The surface covered by this nanobody is a patchwork of loops and helices, with methionine, leucine and proline side chains among polar and charged ones. It belongs to a putative zinc ribbon domain-containing protein from Flavobacterium. Every structure and outcome here comes from computation, not measurement.

Target sequence: MENKILCQSCGMPLDTEAVKGTEKNGLKNNEYCKYCYENGAFKDSNMNLDEMRNNVKNQMKKLELHENAIQKAVNILPMLKRWKS

Starting nanobody: QVQLVESGGGLVQPGGSLRLSCAASGFTISNYFMIWVRQAPGKGPEWIAYILDDEIYYRDDSTKGRFTISRDNAKNTLYLQMTSLKPEDTALYYCARLSLAIRYKMYRGPGTQVTVSS

Residues are numbered sequentially along each chain, not by an antibody scheme. All swaps are in the binder, whose variable loops are CDR1, CDR2 and CDR3. Each mutant is compared with the template, the best design so far.

Problem: How does L52Y, in CDR2, compare with the starting design?

Solution: It scores far below, and the template stays. L52 rests against the target's A69 and K72. The mutant cannot be placed reliably on the target, so its contacts offer no explanation.

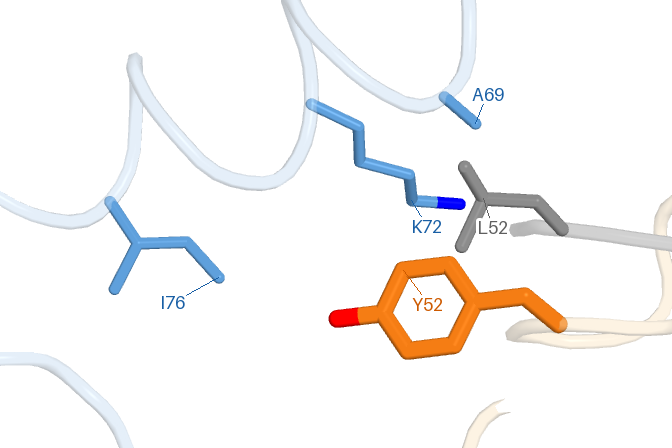
L52Y is shown with the old side chain in gray, the new in orange, and target residues A69, K72 and I76 in blue. Here and below, any dashes link polar atoms that lie close in one sampled model; only those that persist from model to model count as bonds in the text.

Problem: What does A101G do in CDR3?

Solution: It brings a predicted gain and becomes the template. Alanine presses on the target's C10 and M12, whereas glycine only grazes them, and the binder's I102 now reaches target Y35. Losing the methyl group may let the loop settle more favorably.

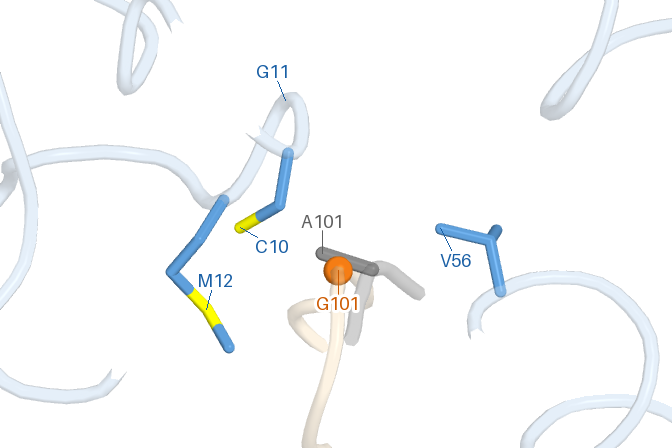
A101G is shown beside target C10, G11, M12 and V56.

Problem: How does Y32N/L100Y, spanning CDR1 and CDR3, fare?

Solution: The pair is predicted to be tolerated, scoring about level, and is not kept. Binder position 32 makes only glancing contact before and after. Y100 retains leucine's contact with target M60 and extends to A73, with no net benefit for the pair.

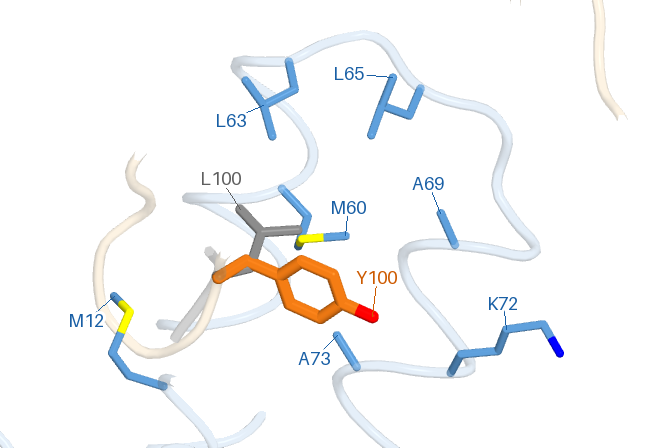
L100Y is shown among target residues including M60, L63 and A73.

Problem: What happens when L52Y is made in the template carrying G101?

Solution: It comes out ahead in the prediction and is carried forward. Leucine and tyrosine both lie against target A69, so the contacts do not explain the gain. Only A101G separates this mutant from the earlier L52Y, suggesting either dependence on CDR3 or variability in the prediction.

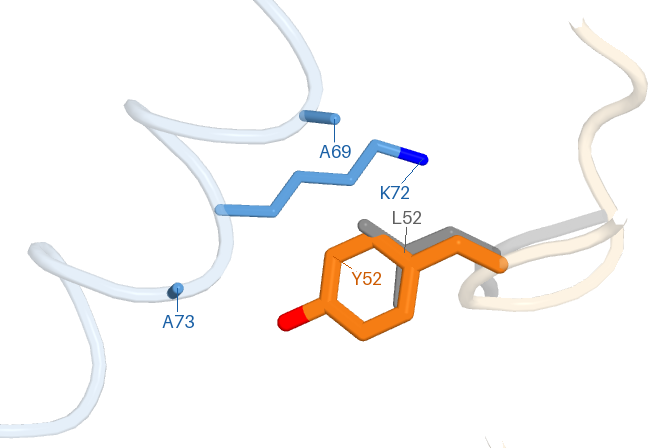
L52Y is shown beside target A69, K72 and A73.

Problem: What follows from I102L, which exchanges isomers in CDR3?

Solution: Predicted affinity decreases sharply, and isoleucine stays. I102 nestles among the target's C10, Y35, M52 and N55; leucine keeps these partners and adds C36. The contacts alone do not explain the loss, though moving the side chain's branch point may spoil the fit.

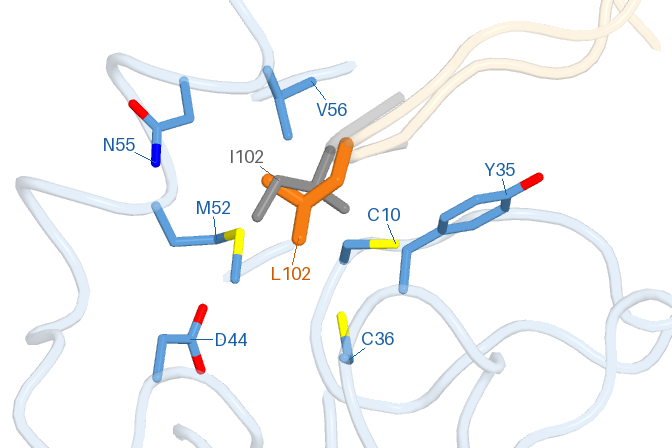
I102L is shown among target residues including C10, Y35, C36 and M52.

Problem: How does R103L, also in CDR3, score?

Solution: It falls far below the template and is dropped. R103 lies against target Y35, and the mutant has no dependable modelled position. Arginine's long chain and flat, charged tip can suit an aromatic ring in ways leucine may not reproduce.

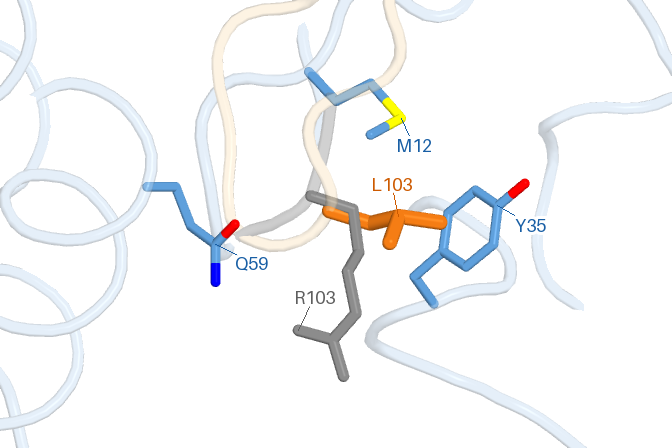
R103L is shown with target M12, Y35 and Q59.

Problem: What is the effect of G101W/Y107S in CDR3?

Solution: The pair is predicted to be very damaging and is discarded. G101 skims the target's C10, M12, V56 and Q59, while Y107 brushes target T16. How the mutant sits is uncertain. Tryptophan may crowd a site where glycine already outscores alanine, but neither swap is tested alone.

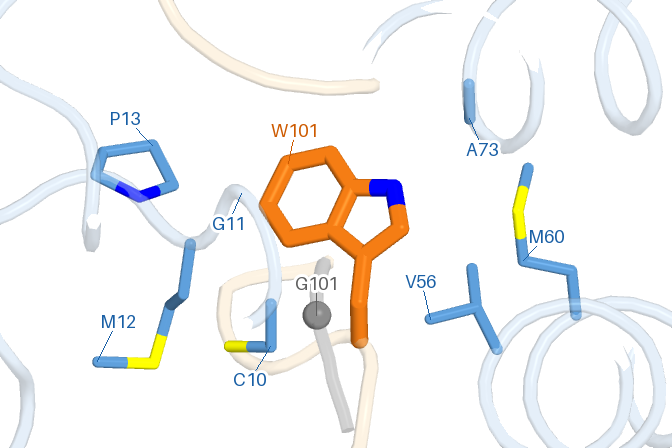
G101W is shown among target residues including C10, M12 and V56.

Problem: Where does R97Y, at the start of CDR3, rank?

Solution: It comes out far behind in the prediction, so arginine remains. R97 forms a salt bridge with target D15, which uncharged tyrosine cannot replace. That is a plausible cause, although the mutant yields no trustworthy complex to inspect.

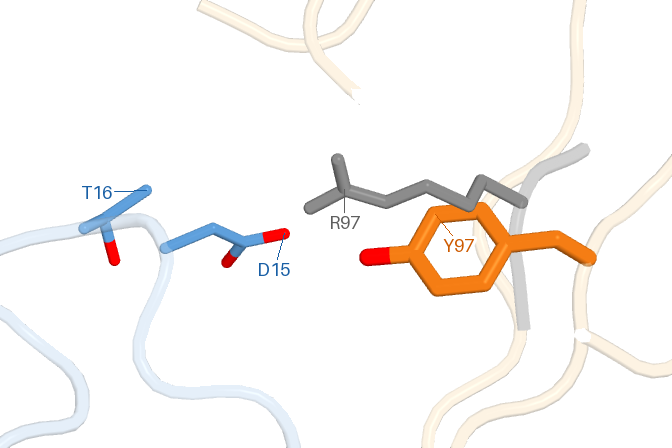
R97Y is shown beside target D15 and T16.

Problem: What does R103P do to CDR3?

Solution: It causes a large predicted loss and is set aside. The mutant's placement is unresolved. Proline restricts the backbone, but since leucine also scores poorly here, losing arginine's contact with target Y35 is the simpler inference.

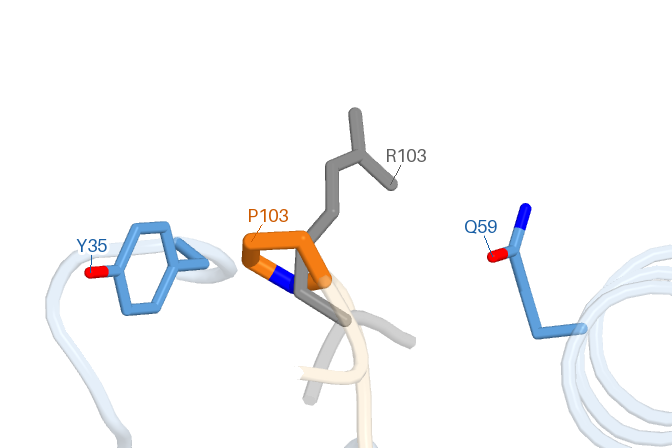
R103P is shown beside target Y35 and Q59.

Problem: How does F33M/I102W, in CDR1 and CDR3, compare?

Solution: It scores below the template and is not kept. M33 touches target L65, as phenylalanine does. W102 retains isoleucine's partners, adding target M47 and a backbone hydrogen bond with N55. The added contacts do not explain the loss, and either swap could be responsible.

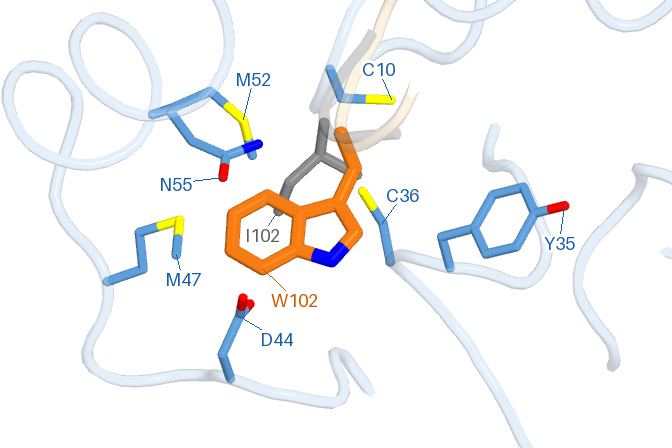
I102W is shown among target residues including Y35, M47, M52 and N55.

Problem: What comes of I102P/Y104L in CDR3?

Solution: Predicted affinity decreases steeply, leaving the template unchanged. P102 keeps target M52 but trades C10, Y35 and N55 for C36 and D44. Binder position 104 shifts from target L63 to Q59. Farther away, the binder's N31 and Y32 lose hold of target K4, suggesting that the swaps disturb how the whole nanobody sits.

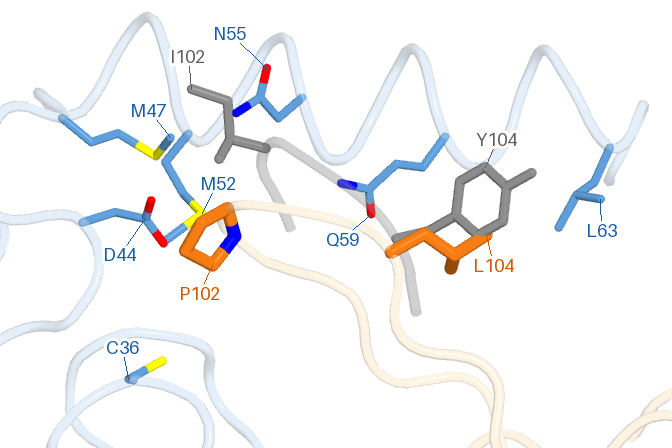
I102P/Y104L is shown with the old binder laid onto the new pose, near target C36, D44, M52, Q59 and L63.

Problem: How does Y57S, in CDR2, fare?

Solution: The prediction is essentially unchanged, and the template stays. Tyrosine leans on the target's H66, N68 and A69, while serine scarcely reaches H66 and N68. The binder's Y50 and Y58 lose hydrogen bonds to target H66, but its E55 gains one to target N68, which may compensate.

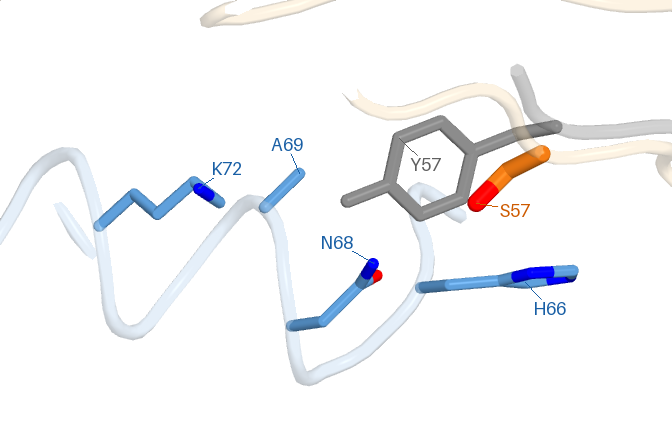
Y57S is shown with target H66, N68, A69 and K72.

Problem: What does Y32W/Y104I do across CDR1 and CDR3?

Solution: Predicted affinity increases, and both swaps enter the template. The broader ring of W32 keeps target K4 and P13 and also covers D15. I104 holds target L63 and adds Q59 and M60, though the binder's L98 loses L63. Improved packing at either position could account for the gain.

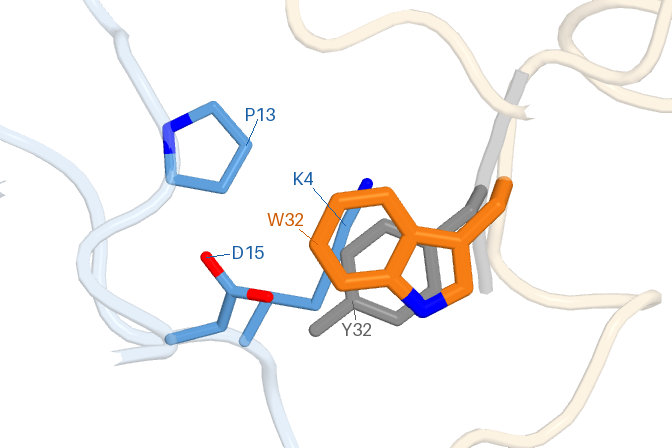
Y32W is shown beside target K4, P13 and D15.

Problem: Where does S99I, in CDR3, rank?

Solution: It scores far below the template, so serine stays. S99 sits against target P13, and isoleucine reaches M12 as well. Although these neighbors are hydrophobic, the space may be too tight for a larger side chain.

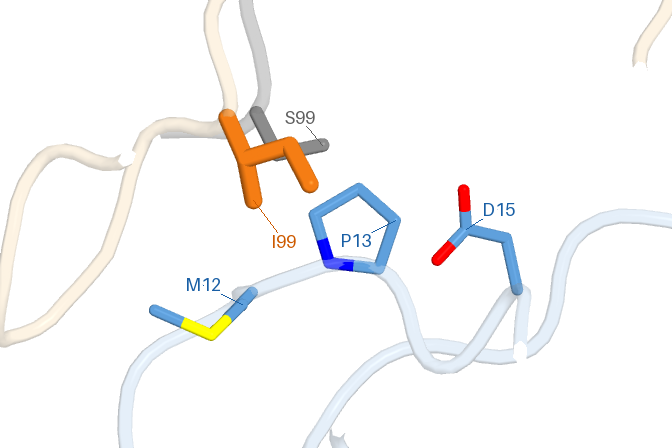
S99I is shown beside target M12, P13 and D15.

Problem: How does the CDR3 pair S99K/G101A perform?

Solution: It gives a large predicted loss and is dropped. K99 keeps target P13, adding M12 and a salt bridge to D15. A101 again presses on target C10 and M12, and the binder's I102 loses target Y35. Reversing the earlier glycine gain and crowding position 99 may both contribute.

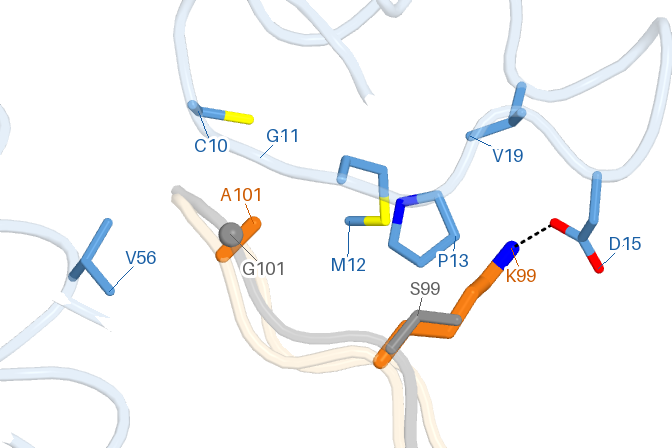
S99K/G101A is shown among target residues including C10, M12, P13 and D15.

Problem: What is the effect of N31E/K105L, in CDR1 and CDR3?

Solution: The pair is predicted to be advantageous and becomes the template. E31 preserves a backbone hydrogen bond with target K4 and adds a hydrogen bond to N3. Where lysine only brushes target Y35, L105 settles against Y35 and M12, plausibly a better match for their nonpolar surfaces. The contributions cannot be separated.

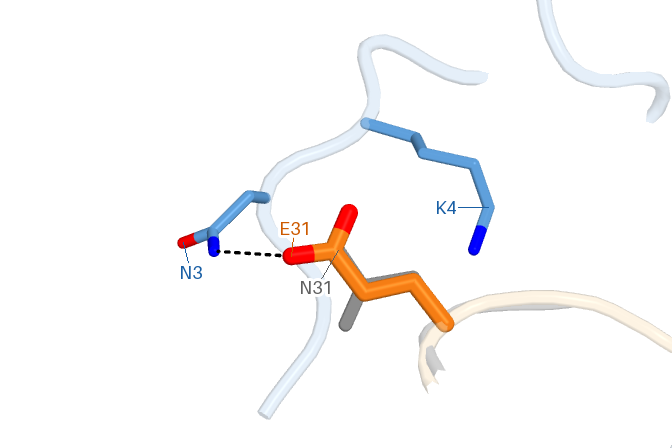
N31E is shown beside target N3 and K4.

The best design overall carries N31E/Y32W/L52Y/A101G/Y104I/K105L and comes out far ahead of the start in the prediction, with a confidently modelled interface.

Final nanobody: QVQLVESGGGLVQPGGSLRLSCAASGFTISEWFMIWVRQAPGKGPEWIAYIYDDEIYYRDDSTKGRFTISRDNAKNTLYLQMTSLKPEDTALYYCARLSLGIRILMYRGPGTQVTVSS

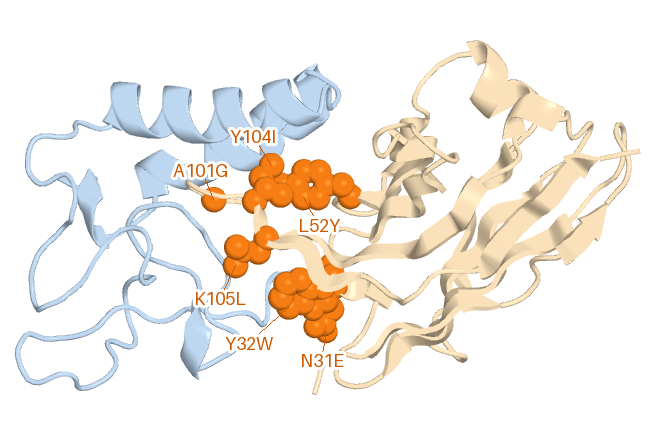
The final complex is shown with the target pale blue, the binder pale orange and side chains that differ from the start as orange spheres.

For this target, the predictions favor a closely fitted CDR3: R97 to pair with target D15, small residues at 99 and 101, isoleucine at 102 among target C10, Y35 and M52, and R103 against target Y35. Aliphatic I104 and L105 belong to favored pairs, with W32 and E31 respectively, so their individual value is uncertain.

Elsewhere, the binder's aromatic F33, W47, Y50 and Y52 cover the target around L65, H66 and A69, with Y52 favored only once G101 is present. Binder D53 and E55 pair with target K72, and binder R59 with target E64, though no swap tests these charges. Position 57 tolerates serine.

The predictions argue against enlarging binder positions 99 or 101, reshaping I102, or replacing R97 or R103, even when a swap offers additional contacts.